# Side-chain changes in a minibinder against a UspA domain protein

The binder covers a surface made of a helix face, an exposed strand edge and neighboring loops and strands on a UspA domain-containing protein from an Alphaproteobacteria bacterium. All structures and effects here are computed, with each effect drawn from a comparison of predicted interfaces rather than from measurement.

Target sequence: MFTKILVPTDGSVHAEKAERLGADLALTYGAELVFLSVIEGGALTSVGKQLVREKGLDVGVLVGTPQMAMHAPEGAPVVPEAEHTLASSRIQAELAERLASDAKARAESLGVGKVKGLTRDGKVAEAILEAAADENVDLIVMGSRGLGSLKGLLVGSVSTKVSHLAECTCISVK

Starting binder, 74 residues: SFKEQVEKAAEIFREVKEEYPGLSVKEQIKIFSKKFKKEFKDAPPYERSIVKSIHKVFKLFFKKGITDPYIYIN

Modelled complex:
């Protein structure tokens, strides 16, 4: 019997399978369902960029000085490194919030009564373990990396690390 | 919020520029970073990456000699 289920989600096919299983288990046990999307640092992946376009996310960050703004061509970045850094960080946070919100909405449409979405920042496995502890979950349901993720591995490094370190039951969905 | 965090960092930036104008860029960055970390020490887990990015950007402003940056957020 489970009372609180954590489902990490990143918008991938494997994450979507884990979302569905988590929702089915939440319905079966009357458990609370918690979706987690992790804000990864650095540049957006190609998958991340596609999701930003598909979801229509648009953030505007302009950085400059009064003197540079007077002389810059319209639309040209004035301090491009600063603009890129702030915009990238903000769009990744917005994407994570959207992914968690969308997963919540899908589970609600399936009839799950107690659902929430969370975001966390940092390394994915650590963020999952931190959220699991903070929320006092008794089950983690996560996607595996499938056969094409890493040569010779059937389960991704995140799933493996979480399974070894978590103090609750873990399910890796293939 | 993101805007409030950027505005607070801008306040610290101006404070360092006004109080320590004769120090080297490296020394100003060191003082800025100390004040910045104190201000944002209790940032929640979902804001850590954004806070790091803001820190990096304002250090860049010191390195480039920018004295009055404006930041517009949509």
């Amino acid at each position: 019997m489970f009372t609180k289920i954590l489902v990490p989600t990143d918008g991938s096919v494997h994450a979507e399978k884990a979302e569905r299983l988590g929702a089915d288990l939440a319905l079966t046990y009357g458990a609370e369902l918690v979706f987690l999307s992790v804000i990864e640092g650095g540049a957006l992946t190609s998958v991340g960029k596609q999701l930003v376009r598909e979801k229509g996310l648009d953030v505007g960050v302009l950085v400059g000085t009064p003197q540079m703004a007077m002389h810059a061509p319209e639309g040209a970045p004035v301090v491009p490194e600063a603009e890129h850094t702030l915009a990238s960080s903000r769009i990744q946070a917005e994407l994570a919030e959207r992914l968690a919100s969308d997963a919540k909405a899908r589970a609600e449409s399936l009839g799950v009564g107690k659902v929430k979405g969370l975001t966390r920042d940092g390394k994915v496995a650590e963020a999952i373990l931190e959220a699991a502890a903070d929320e006092n979950v008794d089950l983690i349901v996560m996607g595996s990396r499938g056969l094409g993720s890493l040569k010779g591995l059937l389960v991704g490094s995140v799933s493996t690390k979480v399974s070894h370190l978590a103090e609750c039951t873990c399910i890796s969905v293939k | 919020s993101f805007k409030e965090q950027v505005e607070k960092a801008a306040e610290i930036f101006r404070e360092v520029k006004e109080e320590y104008p004769g120090l080297s860029v490296k020394e100003q960055i060191k003082i800025f970073s100390k004040k910045f970390k104190k201000e944002f020490k209790d940032a929640p887990p979902y804001e850590r990456s954004i806070v790091k990015s803001i820190h990096k950007v304002f250090k860049l402003f010191f390195k480039k000699g920018i004295t009055d940056p404006y930041i517009y957020i949509n």

The binder's third helix lies against the target helix spanning Glu81 to Ala93, and its C-terminal strand pairs with target Gly60 to Gly64. Each candidate changes the binder and is compared with the parent sequence, the best design so far.

## Ile73 to Val

Ile73, in the binder's strand, only grazes target Gly60 and Arg90. With Val, the binder is predicted to bind about as well as before. Val rests against Arg90, and the missing methyl group appears dispensable. The parent sequence stays.

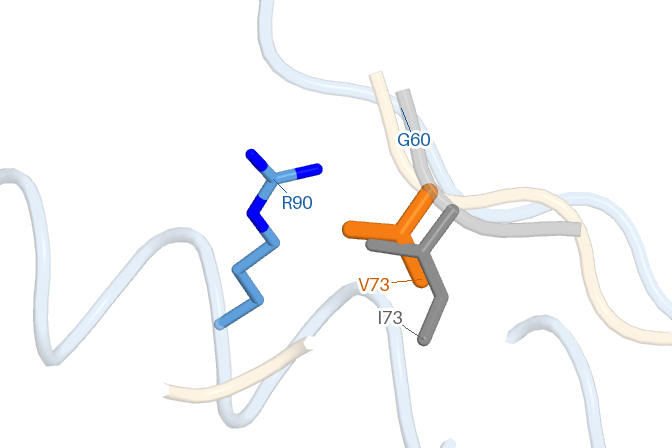
Ile73 to Val near target Gly60 and Arg90, with the old side chain gray, the new one orange and target residues blue. Here and below, any dashes link polar atoms that lie close in one sampled model; only those that persist from model to model count as bonds in the text.

## Ile66 to Leu and Asp68 to Tyr

In the loop before the strand, Ile66 contacts target Val79, while Asp68 skims target Gly64, Thr65 and Pro66. In predicted binding, the pair is a step backward. No reliable pose emerges, and the two effects cannot be separated.

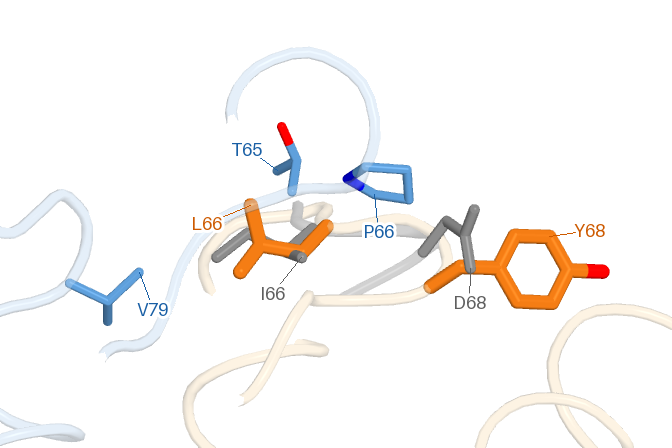
Ile66 to Leu and Asp68 to Tyr, with target Thr65, Pro66 and Val79.

## Asn74 to Gln

The binder's terminal Asn74 pairs its backbone with target Gly60 and hydrogen-bonds to target Arg90. The prediction for Gln is that binding is down. The pose is uncertain, leaving the cost of one extra methylene unexplained.

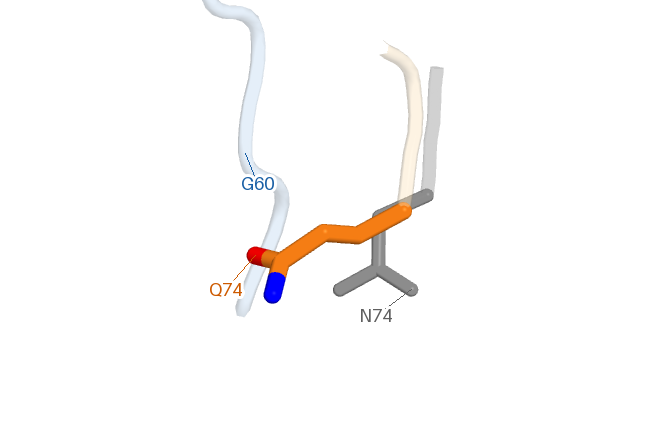
Asn74 to Gln beside target Gly60.

## Val57 to Ile and Tyr72 to Phe

Val57, in the third helix, sits against target Ala82, Thr85 and Leu86, while Tyr72 pairs with and leans on target Leu62. With both changes, the binder is expected to bind far worse. Its placement is unreliable, and either the added methyl or the lost hydroxyl could be responsible.

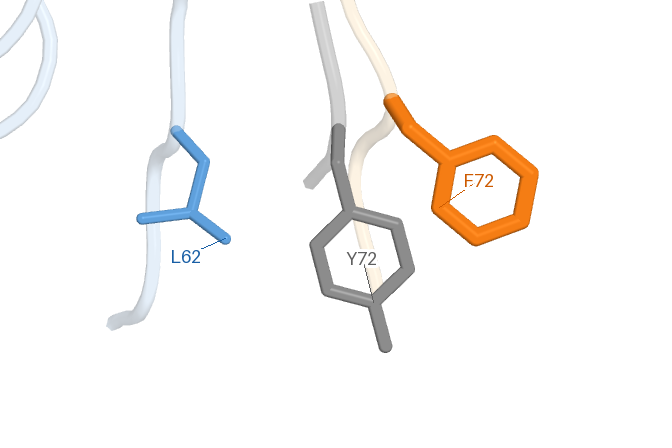
Tyr72 to Phe beside target Leu62, with the candidate laid onto the earlier pose.

## Ile50 to Leu

Ile50, also in the third helix, touches target Ala93. In modelled binding, Leu is neither a gain nor a loss. It contacts target Ser89 instead, apparently an even trade, and is not carried forward.

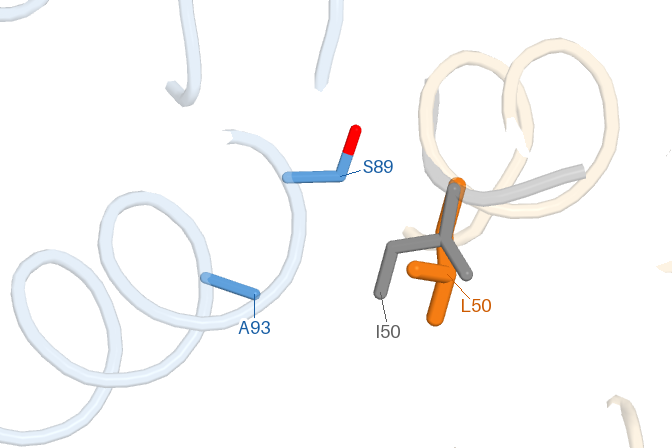
Ile50 to Leu, with target Ser89 and Ala93.

## Ile66 to Arg

Ile66 gives the binder's loop a nonpolar contact with target Val79. For Arg, computed binding is down. No dependable pose results, but a flexible, charged side chain is plausibly a poor partner for valine.

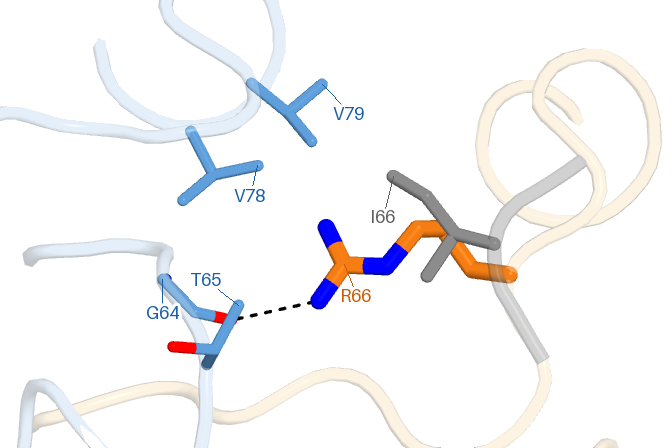
Ile66 to Arg, with target Gly64, Thr65, Val78 and Val79.

## Val57 to Phe

Val57 meets the target helix at Ala82, Thr85 and Leu86. With Phe, the binder is predicted to bind far worse. The complex has no trustworthy arrangement, and the ring may be too bulky to fit between the helices.

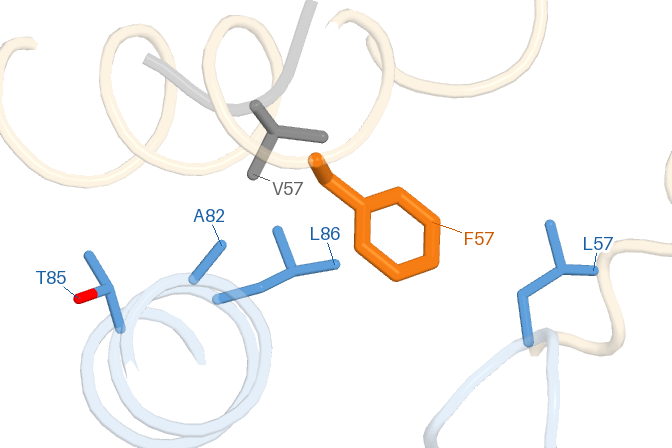
Val57 to Phe, with target Leu57, Ala82, Thr85 and Leu86.

## Val57 to Leu

Leu lengthens the side chain facing target Ala82, Thr85 and Leu86 and moves its branch outward. In predicted binding, this is a step backward. The pose is again uncertain, though the result suggests that the space suits valine's compact shape.

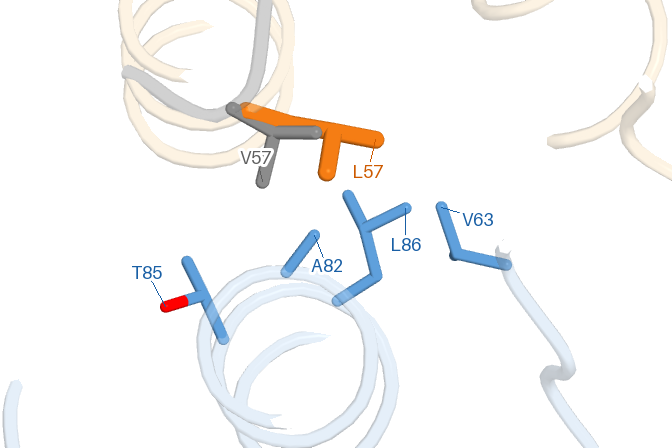
Val57 to Leu, laid onto the earlier pose, with target Val63, Ala82, Thr85 and Leu86.

## Tyr70 to Met

Tyr70, in the binder's strand, pairs its backbone with target Gly64 and lays its side chain on Thr65 and Pro66. For Met, expected binding is sharply down, with no reliable pose. A flexible chain probably cannot replace a flat ring against proline.

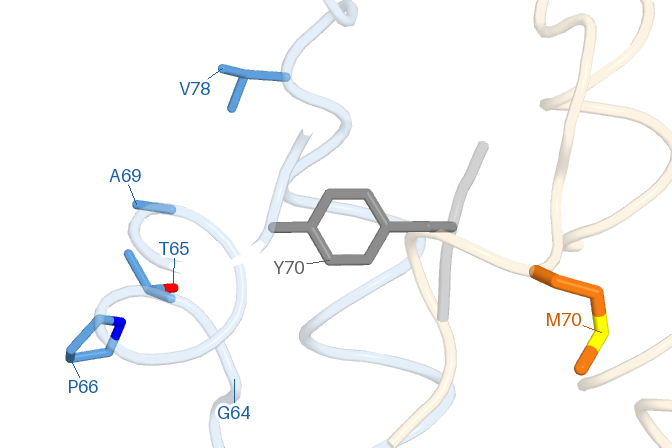
Tyr70 to Met, with target Gly64, Thr65, Pro66, Ala69 and Val78.

## Tyr70 to Asp

Asp puts a short acidic group where Tyr70 covers target Thr65 and Pro66. The binder is predicted to bind far worse and cannot be placed with confidence. Both Met and Asp retain the backbone's pairing groups, so the tyrosine side chain itself seems necessary.

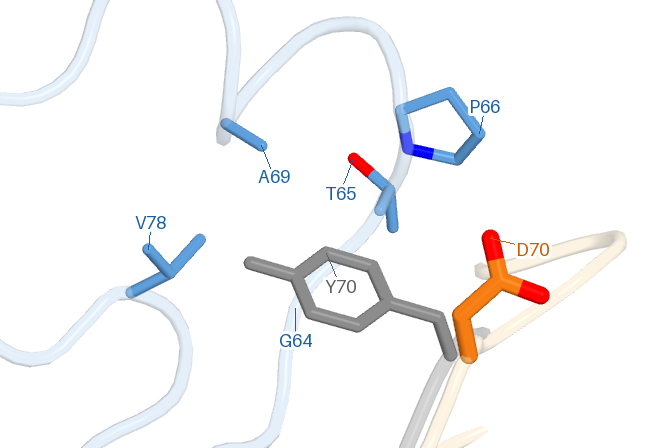
Tyr70 to Asp, laid onto the earlier pose, with target Gly64, Thr65, Pro66, Ala69 and Val78.

## Pro45 to Glu

Pro45, early in the third helix, touches target Arg120. In computed binding, Glu is neither a gain nor a loss. It lies near the like charge of target Glu130, a repulsion that seems tolerable at this edge of the interface. The starting design remains the parent sequence.

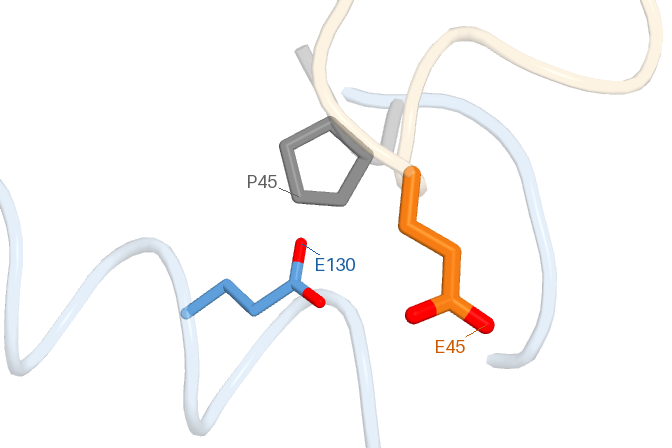
Pro45 to Glu near target Glu130, with the old binder laid onto the new pose.

## Ser49 to Phe and Asn74 to Gln

Ser49, in the third helix, touches and hydrogen-bonds to target Asp121, while Asn74 bonds to target Gly60 and Arg90. For the pair, predicted binding is up, and both changes enter the parent sequence.

Phe49 spreads across target Ile39, Gly41, Ser89, Gln92 and Asp121, and Gln74 keeps the pairing with Gly60. Because Gln74 alone was unfavorable, the gain probably comes from the ring filling a recess that serine leaves open.

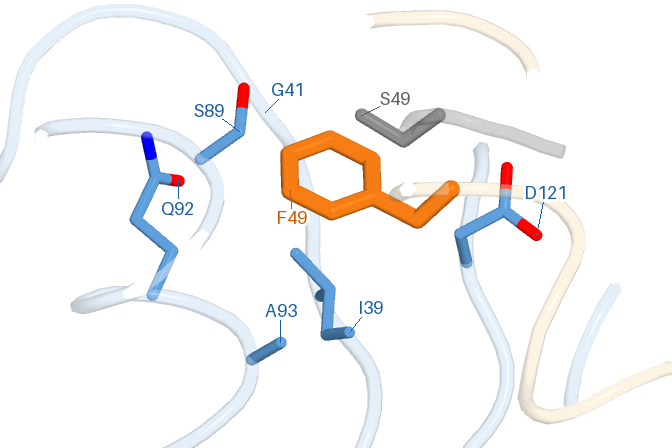
Ser49 to Phe, with target Ile39, Gly41, Ser89, Gln92, Ala93 and Asp121.

## Lys52 to Asn

In the new parent sequence, Lys52 of the third helix forms a salt bridge with target Asp121. With Asn, the binder is expected to bind worse. The shorter, neutral side chain makes no lasting target contact, which points to the lost charge pair as the cause.

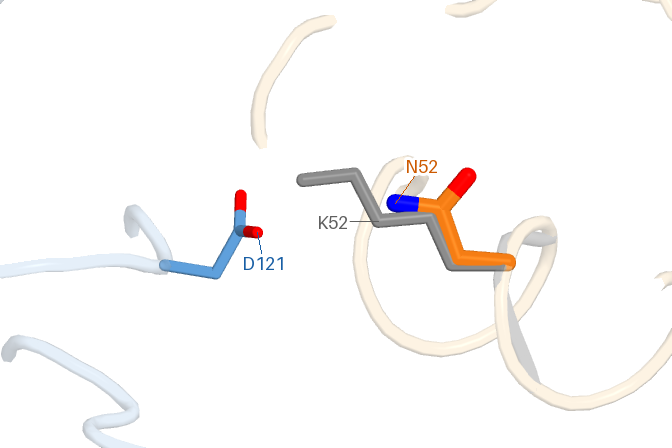
Lys52 to Asn near target Asp121.

## Val57 to Phe in the Phe49 background

Val57 still lies against target Ala82, Thr85 and Leu86. In modelled binding, Phe is a large step backward. The ring reaches target Val63 and keeps Ala82 and Leu86, but leaves Thr85. Binder Phe61 also loses target Ala82, and binder Ile71 loses target Leu86, suggesting that the extra bulk displaces neighboring contacts.

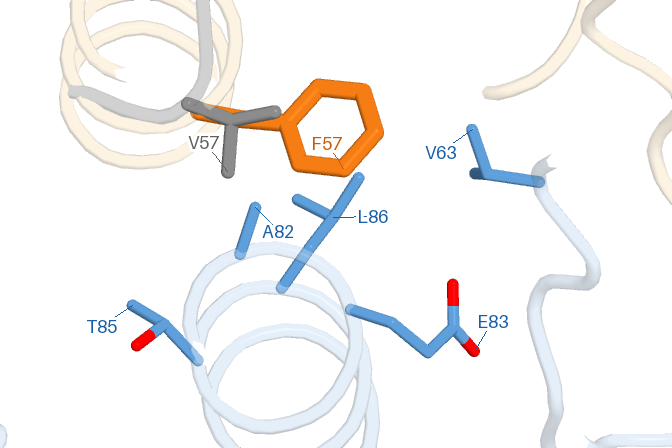
Val57 to Phe, with target Val63, Ala82, Glu83, Thr85 and Leu86.

## Phe49 to Thr

Phe49 occupies the recess lined by target Ile39, Gly41, Ser89, Gln92 and Asp121. For Thr, predicted binding is steeply down, and the pose is unresolved. Like serine, threonine is probably too small and polar to fill the site.

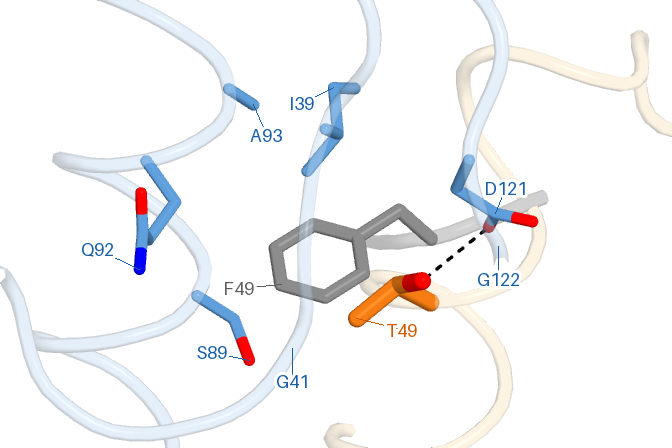
Phe49 to Thr, with target Ile39, Gly41, Ser89, Gln92, Ala93, Asp121 and Gly122.

## Phe49 to His

His offers a smaller, more polar ring where Phe49 meets target Ile39 and its neighbors. The binder is computed to bind far worse, with no dependable placement. Aromaticity alone appears insufficient, and the site likely needs a large nonpolar face.

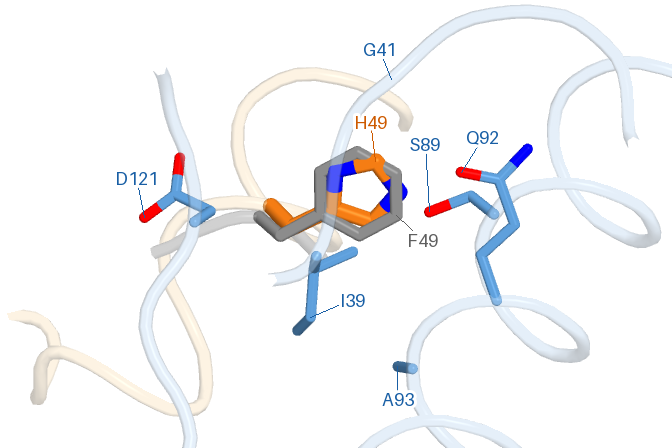
Phe49 to His, with target Ile39, Gly41, Ser89, Gln92, Ala93 and Asp121.

## Ile50 to Leu in the Phe49 background

Ile50 now contacts target Ser89, Arg90 and Ala93. In predicted binding, Leu is an improvement, and it joins the parent sequence. It touches the same residues, so the contacts do not explain the gain. The change was neutral in the starting design, so its value may depend on the adjacent Phe49.

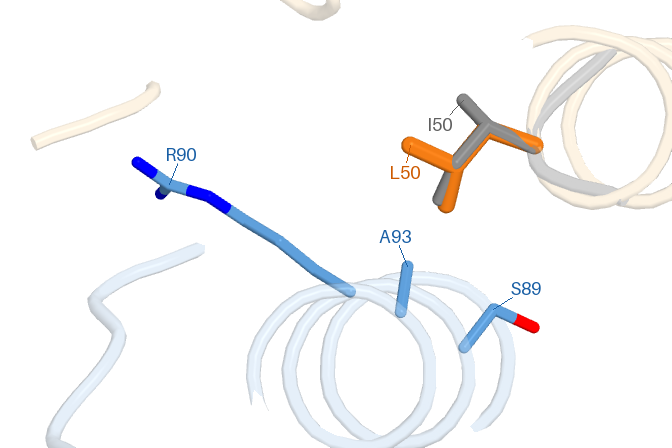
Ile50 to Leu, with target Ser89, Arg90 and Ala93.

## Gln74 to Tyr

Gln74 pairs with target Gly60, and its backbone hydrogen-bonds to target Arg90. For Tyr, expected binding is up, and the change is kept. Both bonds persist while the residue now lies along target Val59, Gly60 and Val61. Binder Phe2 also gains target Val61, although binder Tyr70 and Ile71 lose side contacts with target Gly64 and Val63. The ring likely covers nonpolar surface that the amides leave exposed.

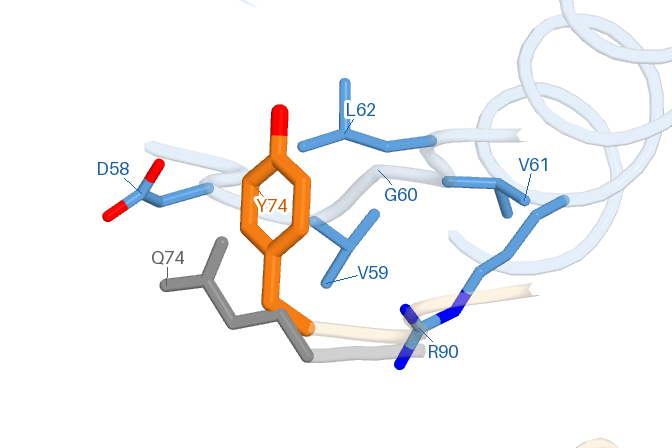
Gln74 to Tyr, with target Asp58, Val59, Gly60, Val61, Leu62 and Arg90.

## The final design

The best design carries Ser49 to Phe, Ile50 to Leu and Asn74 to Tyr, the last by way of Gln. It is predicted to bind far better than the starting design, with a confidently modelled interface.

Final sequence: SFKEQVEKAAEIFREVKEEYPGLSVKEQIKIFSKKFKKEFKDAPPYERFLVKSIHKVFKLFFKKGITDPYIYIY

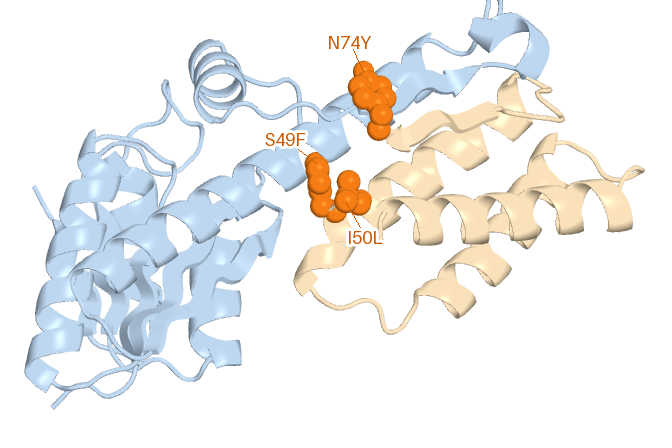
The final complex, with the target pale blue, the binder pale orange and side chains that differ from the start as orange spheres.

## What the target wants from a binder

Along the binder's third helix, the predictions favor Phe49 in the recess by target Ile39 and Gln92, with Leu50 beside it against target Ser89 and Ala93. They also favor a positive Lys52 opposite target Asp121 and a compact Val57 against target Ala82, Thr85 and Leu86. Nonpolar Ile66 in the loop suits target Val79.

Along the strand, they favor backbone pairing from binder positions 70, 72 and 74 to target Gly64, Leu62 and Gly60. Tyrosine is preferred at both ends, over target Pro66 and along target Val59 to Val61.

The changes to avoid are small or polar residues at binder position 49, loss of the charge at 52, extra bulk at 57, arginine at 66 and removal of the ring at 70. Positions 45 and 73 tolerate the changes tried, without predicted benefit.